# Designing a minibinder for the thioesterase YigI

The target is YigI, a medium/long-chain acyl-CoA thioesterase from Psychroflexus, or possibly one domain of it.

Target sequence: MDLQDDFVKRMIEDFVPIHKFLGLQVLDIKKDYVKVRVPFRAEVVGDIRSNRWHGGIITTVMDSVGGIVGGTHLSSIKDKMATIDIRVDFLSPVHGKAIIVEGKTLRLGSRIFVANMKCWLEEDPNKEVLAEGRGVYNFIRLQKG

The starting binder has 72 residues and three helices.

Starting sequence: SESEDFERLFRGESSPLARIAQDAIYAHFNGGDLDELIRVLEEELREEGSPYVREAIREFLAEARALRAALQ

The two are predicted to dock like this:
Amino acid sequence: MDLQDDFVKRMIEDFVPIHKFLGLQVLDIKKDYVKVRVPFRAEVVGDIRSNRWHGGIITTVMDSVGGIVGGTHLSSIKDKMATIDIRVDFLSPVHGKAIIVEGKTLRLGSRIFVANMKCWLEEDPNKEVLAEGRGVYNFIRLQKG
Amino acid sequence: SESEDFERLFRGESSPLARIAQDAIYAHFNGGDLDELIRVLEEELREEGSPYVREAIREFLAEARALRAALQ
């Protein structure tokens, strides 16, 4: 494994508090593309009777994934990203098992970045999309003095 | 402080720790290098008042410096 790739994955996994809390793992990261795994555990349950993911947690993961994808296009060390809008369509029940969330660039503008995200169960060889998201982000271009 | 963190949340700004991860992503994909990343982190550490955030920056610096040494 490339030491630089491992370093970036560790920073995303360990130094972003919500990612560490969720146990988010970066499976692949490259320009315009991110794939993550999030393990299932009791704390992310939305309905205990049906053992399903809380939709807000899936939305949180999708927001993060879109931000990471957009981060592959930052133009200077001090640039920032901020979420403008996140929309998630919950197409089918997301049962209580580990999920994969994949993010891809949909549109790269000078100030606006749009990503598309898809969620499926890790165990599903057919990768049936259970939720689909779209994130719109603003690039905040900051320069030192 | 809680007031500054709360204000950041309502403005939709990234936390200091999330910004550090973004800096690492930038350095990896966009022509940045570890020396630039390390210099920026040293500046951020000097300016950061929160003990929690300062400790996280120190850990990040240690990792970045170790990586630079391993690549040389």

The site on the target includes a helical stretch from L3 to P17, the strand residues I29 and K30, and a segment from G67 to M81 that runs from helix through loop into strand. All structures and binding effects here are predictions from computer models, not measurements.

Each variant carries substitutions in the binder and is compared with the running best. At first that is the starting design, which the modelling cannot place reliably on the target.

## 1. L17M/D23E/I25T

Does L17M/D23E/I25T improve or worsen predicted binding?

Result: Neither; it looks neutral. In helix 1, methionine adds flexibility, glutamate lengthens an acid and threonine makes a hydrophobic position more polar. The binder's placement stays uncertain, so no contacts can be assigned.

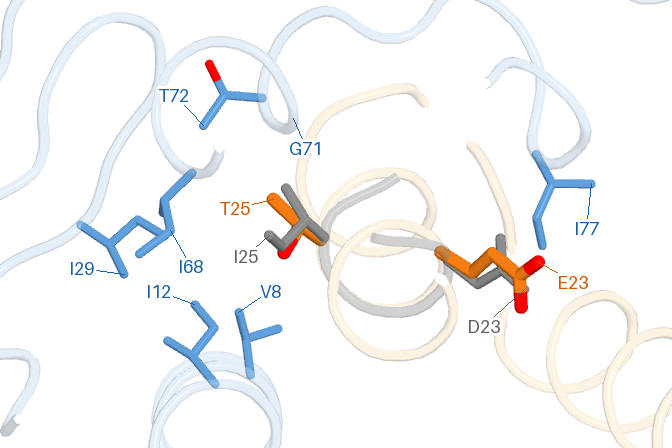
I25T and D23E near target I12, I68, T72 and I77, with old side chains gray, new ones orange and target residues blue. In every panel, a dashed line is a polar contact in that particular model; only those that persist from model to model count as bonds in the text.

## 2. I25E/E36L

Is the computed effect of I25E/E36L on affinity positive, negative or null?

Result: Null. Helix 1 gains an acid and helix 2 loses one. With neither design settling on the target, the tie says little about what these positions prefer.

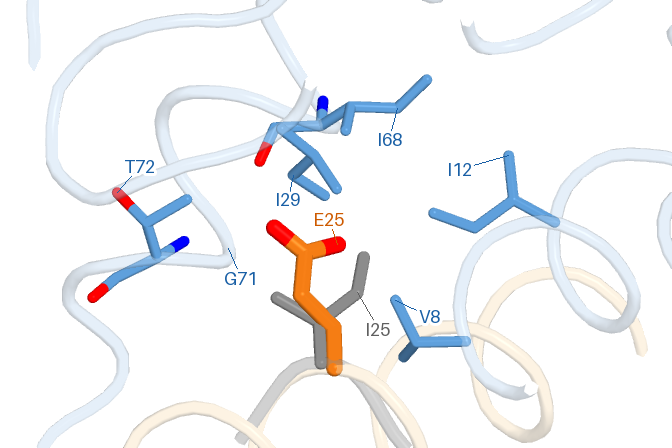
I25E with target V8, I12, I68 and T72.

## 3. N30A

Is modelled binding impaired by N30A?

Result: No, it is about the same. Alanine removes an amide from the loop after helix 1, which alone does not produce a dependable pose.

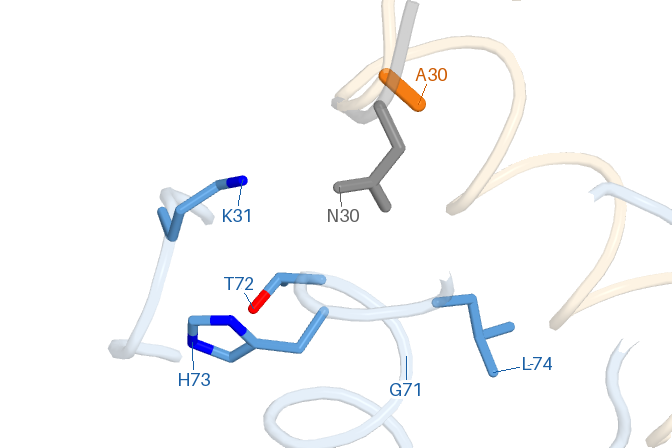
N30A with target K31, T72, H73 and L74.

## 4. E36R/V40D

In which direction does E36R/V40D shift predicted affinity?

Result: Neither; it is likely unchanged. Reversing one charge on helix 2 and adding another leaves the binder's position unresolved. The starting design remains the running best.

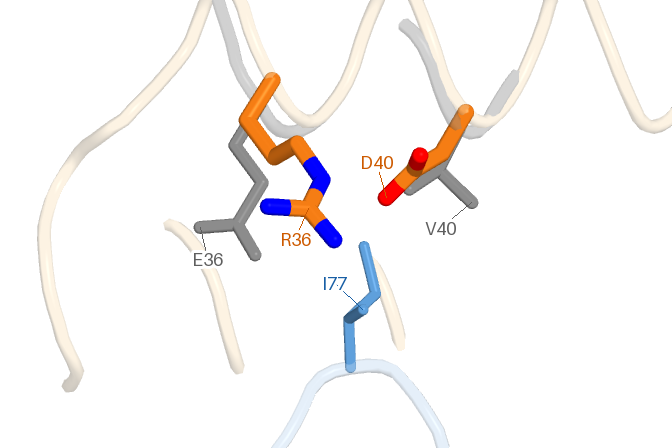
V40D and E36R with target I77.

## 5. D23R

Does D23R do anything to modelled binding?

Result: Yes, it strengthens it, and the binder now has a credible pose. The new arginine in helix 1 rests against target I77 and hydrogen-bonds to its backbone. Aspartate is short and its carboxylate normally cannot donate a hydrogen bond, so arginine's reach and donor groups probably suit this loop better. D23R is carried forward.

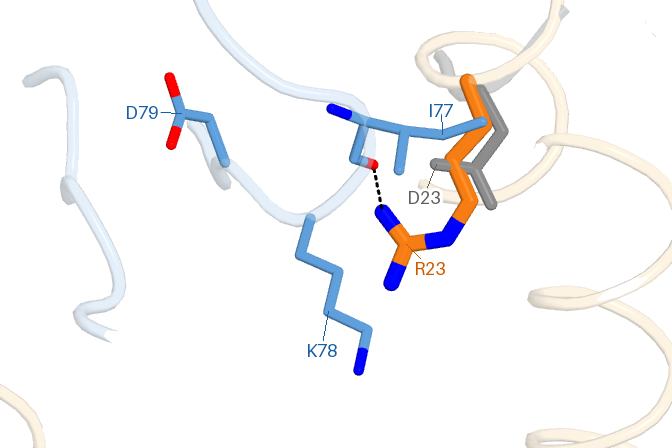
D23R with target I77, K78 and D79.

## 6. E59R/L67V

Is E59R/L67V a predicted gain or loss for binding?

Result: Seemingly neither; a wash. In helix 3, binder E59 lies against target F15, whereas arginine sits near the like charge of target K20. Binder L67 covers target L3, Q4 and F7, while the shorter valine reaches only F7. Both changes look unfavorable, so the contacts do not explain the tie. Neither is kept.

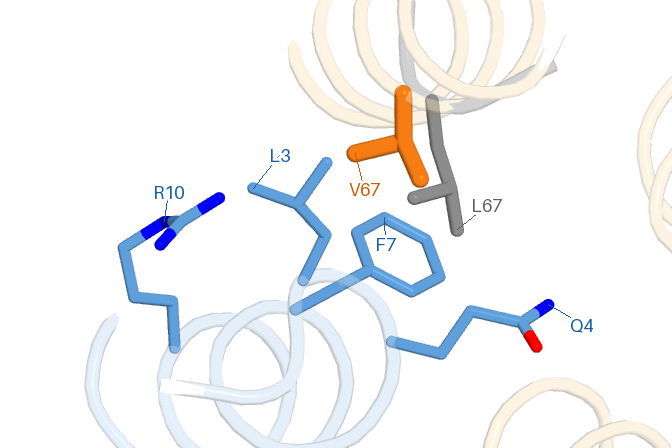
L67V with target L3, Q4, F7 and R10.

## 7. L17I/F60M

Does L17I/F60M improve or worsen predicted binding?

Result: Neither, to any clear degree. At binder position 17, isoleucine keeps leucine's contact with target P17 and adds F15. In helix 3, methionine keeps phenylalanine's contact with target M11 but gives up F7. These hydrophobic trades may cancel, and the running best stands.

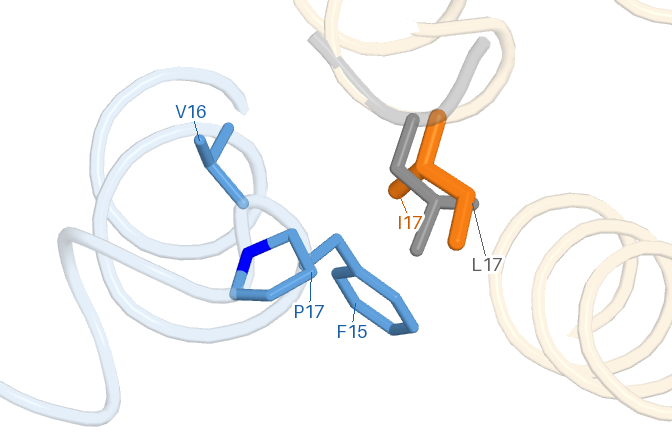
L17I with target F15, V16 and P17.

## 8. A64F

Is the computed effect of A64F on affinity positive, negative or null?

Result: Negative. Binder A64, in helix 3, sits against target F7, and with phenylalanine there the binder can no longer be placed reliably. The likely reason is that a space suited to a methyl group cannot take a ring. Alanine stays.

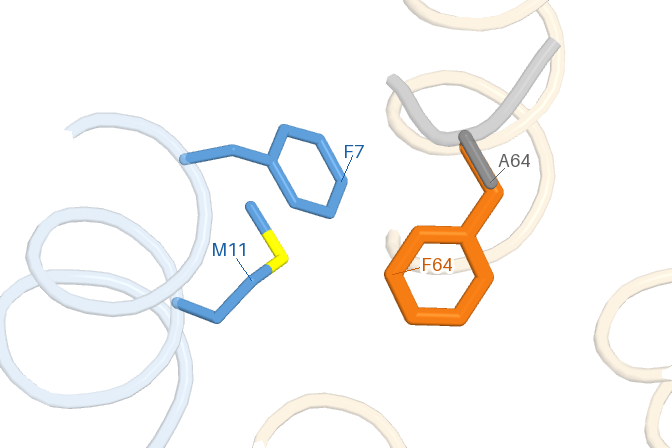
A64F with target F7 and M11.

## 9. E7L/L17A/L67V

Is modelled binding impaired by E7L/L17A/L67V?

Result: Yes, impaired, and the pose becomes uncertain. Binder E7, in a loop, has no lasting target contact, but L17 meets target P17 and L67 meets target L3, Q4 and F7. Shortening both leucines may remove too much hydrophobic surface. L67V is tolerated in variant 6, so it is unlikely to be the whole cause.

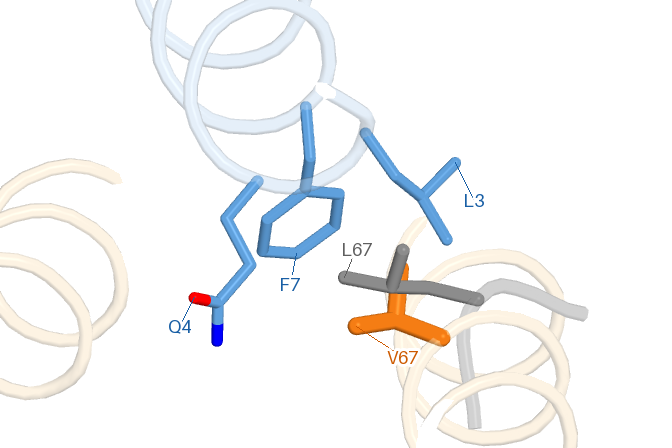
L67V with target L3, Q4 and F7.

## 10. H28R/N30A

In which direction does H28R/N30A shift predicted affinity?

Result: Upward; affinity likely rises. At the end of helix 1, histidine hydrogen-bonds to target D5. Arginine instead forms salt bridges with target D2 and D5 while still touching Q4 and V8, a plausible match for this acidic patch.

Binder N30 gives up hydrogen bonds to target K31 and the backbone of T72 and L74, and alanine nestles against T72 and H73. Binder S14 also loses its hydrogen bonds to the backbone of target M81. Both substitutions are kept, though their contributions cannot be separated.

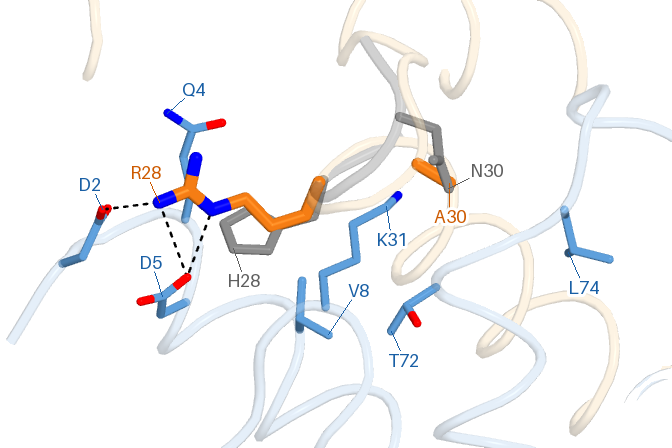
N30A and H28R with target D2, D5, K31, T72 and L74.

## 11. E13F/E36V

Does E13F/E36V do anything to modelled binding?

Result: Yes, it weakens it greatly. Binder E13, in helix 1, only grazes the target around M81, and phenylalanine finds no stable partner. At position 36, valine touches target I77 as glutamate does, while binder A30 loses target T72. These small changes do not account for so large a drop, and the variant is discarded.

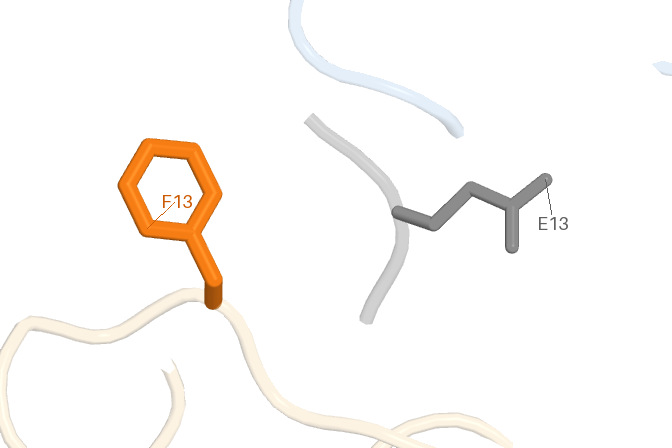
E13F, with the old binder laid onto the new pose and no target residue close enough to draw.

## 12. L67F

Is L67F a predicted gain or loss for binding?

Result: Seemingly a large loss. Phenylalanine meets the same target residues as leucine: L3, Q4 and F7. Elsewhere, however, binder L71 loses target Q4 and binder A30 loses target T72. The bulkier ring may nudge the binder out of its fit, so leucine stays.

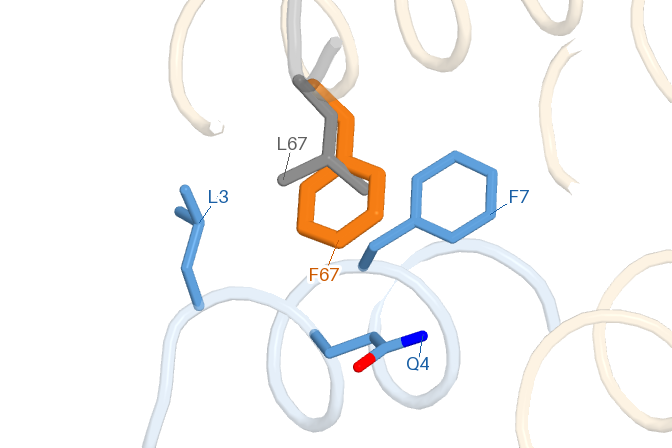
L67F with target L3, Q4 and F7.

## 13. R28Q/F29V

Does R28Q/F29V improve or worsen predicted binding?

Result: It worsens it. Glutamine hydrogen-bonds to target Q4 and touches F7, but being uncharged it cannot replace the salt bridges to D2 and D5. Next door in helix 1, valine keeps phenylalanine's contacts with target I29, K30 and T72 and adds V8, yet loses a backbone hydrogen bond to K31. Binder A30 also parts from target H73. Either substitution could be responsible.

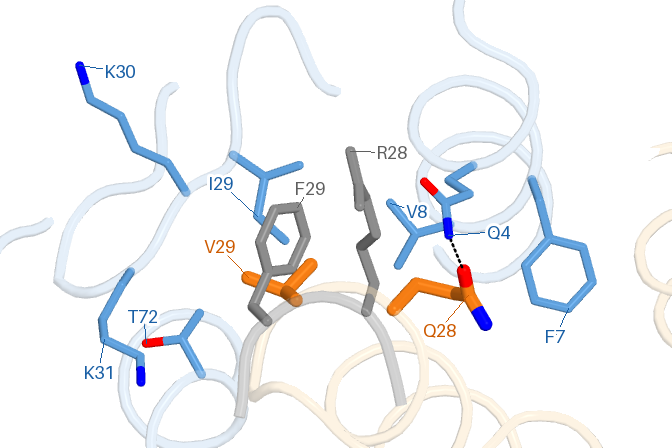
F29V and R28Q with target Q4, V8, I29, K31 and T72.

## 14. G12Q/S14I/R28K

Is the computed effect of G12Q/S14I/R28K on affinity positive, negative or null?

Result: Negative. Binder positions 12 and 14, in helix 1, only brush the target near A82 and M81, before and after. Lysine keeps the salt bridge to target D5 but not D2, perhaps because it lacks arginine's broad, forked tip. Binder Q22 gains target L74 and M81, while binder A30 and L71 lose target T72 and Q4, respectively. The running best is unchanged.

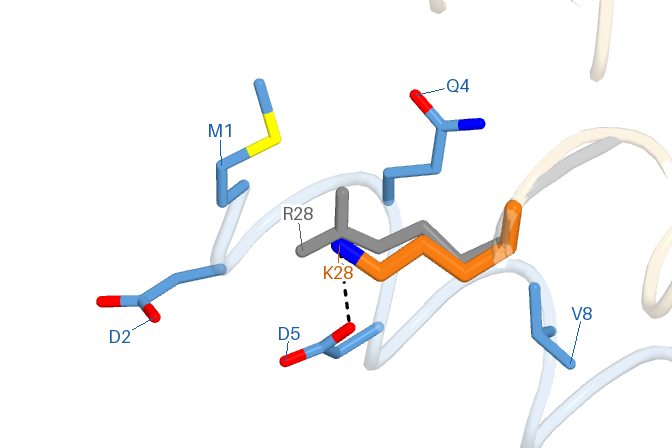
R28K with target D2, Q4, D5 and V8.

## 15. F10Y/E36R

Is modelled binding impaired by F10Y/E36R?

Result: Yes, severely. Binder position 10, in helix 1, has no lasting target contact with either ring, and R36 still touches target I77. Binder E13 gains a salt bridge to target K80, but binder A30 loses both T72 and H73. As in variant 11, replacing E36 accompanies a large drop that its own contacts do not explain.

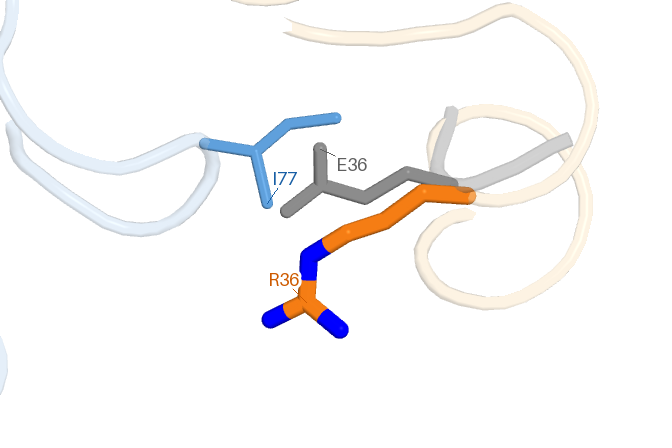
E36R with target I77.

## 16. L9S/F29Y/F60M

In which direction does L9S/F29Y/F60M shift predicted affinity?

Result: Upward. Tyrosine preserves phenylalanine's contacts with target I29, K30 and T72 and the backbone hydrogen bond to K31. It also touches target V8 and hydrogen-bonds to D5, as its added hydroxyl allows. Binder M60 keeps target M11 and trades F7 for F15, while loop position 9 stays clear of the target.

The tyrosine is an appealing explanation, since F60M brings no gain in variant 7, but it is not tested alone. All three are carried forward.

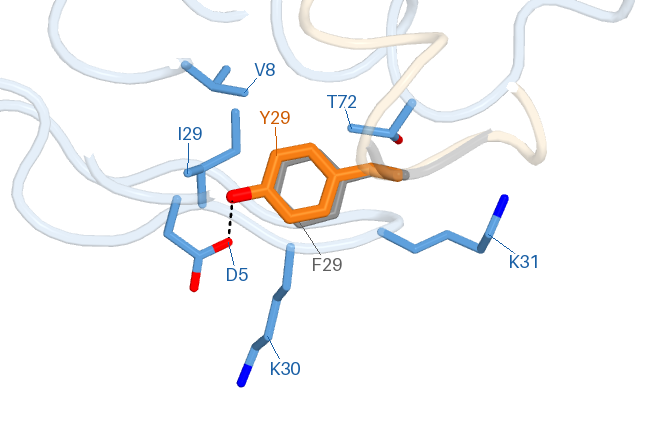
F29Y with target D5, V8, I29, K31 and T72.

## 17. E2S/S15E/P16R

Does E2S/S15E/P16R do anything to modelled binding?

Result: Yes, it strengthens it. None of these positions holds a steady target contact, before or after, but binder A21 now meets target M11 and binder Q22 meets target L74. The effect is probably indirect: replacing proline, which lacks a backbone NH, might help helix 1 settle. This variant becomes the running best.

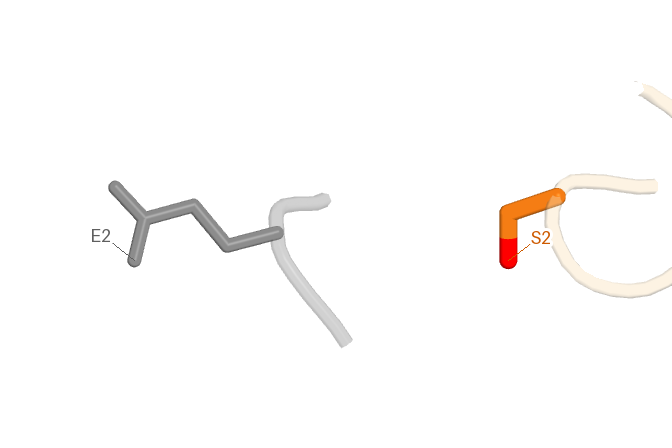
E2S, with the old binder laid onto the new pose and no target residue near enough to show.

## 18. R28H/E59I

Is R28H/E59I a predicted gain or loss for binding?

Result: Seemingly a heavy loss. Histidine stays against target Q4 and V8, but offers hydrogen bonds to Q4 and D5 in place of the salt bridges to D2 and D5. Isoleucine at binder position 59 touches target F15, as glutamate does. The missing charge pairing is the likelier cause, consistent with the other replacements of R28, though E59I may contribute.

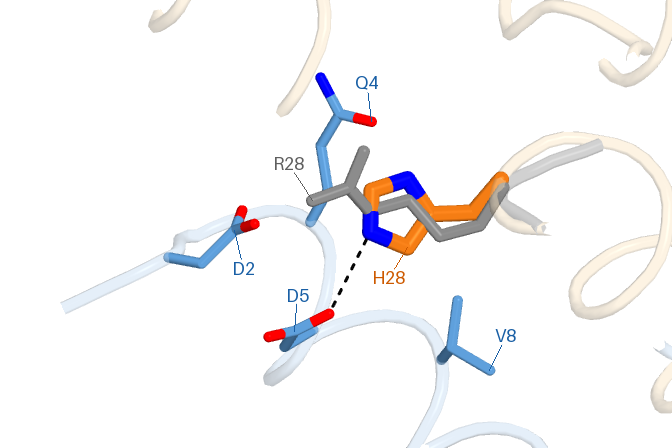
R28H with target D2, Q4, D5 and V8.

## 19. E63D

Does E63D improve or worsen predicted binding?

Result: Neither; it looks neutral. In helix 3, the shorter aspartate keeps the salt bridge to target R10 and the contact with F7, but no longer reaches M11. Binder Q22 also loses target M81. The retained charge pair may matter more than side-chain length. E63D is not adopted.

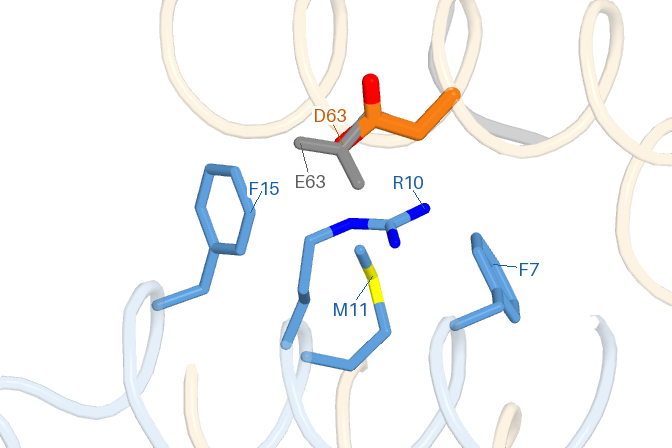
E63D with target F7, R10, M11 and F15.

## What this target wants from a binder

The overall best is variant 17, which carries E2S/L9S/S15E/P16R/D23R/H28R/F29Y/N30A/F60M. It has a confidently modelled interface and far better predicted binding than the start.

Final sequence: SSSEDFERSFRGESERLARIAQRAIYARYAGGDLDELIRVLEEELREEGSPYVREAIREMLAEARALRAALQ

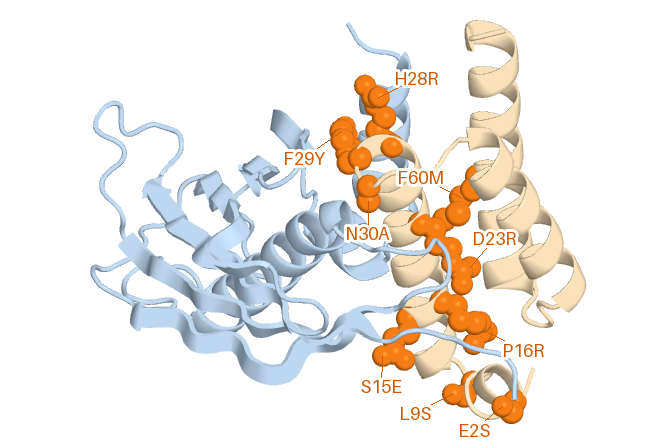
The final complex, with the target pale blue, the binder pale orange and side chains that differ from the start as orange spheres.

On helix 1, the predictions favor a long hydrogen-bond donor at position 23, where arginine reaches the backbone of target I77. They also favor arginine at 28 for target D2 and D5, tyrosine at 29 for target D5 and the surface around I29, and a small residue just beyond at 30. These last three preferences come from combined substitutions and are less certain. Binder I25 and Y26 add contacts with the target around I68 and L74 to I77.

On helix 2, binder E36, L37 and V40 surround target I77, and binder E43 pairs with target K78. On helix 3, the predictions favor modestly sized hydrophobic residues: M60 against target M11 and F15, and A64 and L67 against target F7. Either acid at 63 can pair with target R10.

The clearest thing to avoid is aromatic bulk at binder positions 64 and 67. Predicted binding also falls in variants that replace R28, shorten L17 and L67 together, or replace E36 once the binder has a defined pose, although each of those carries other changes too.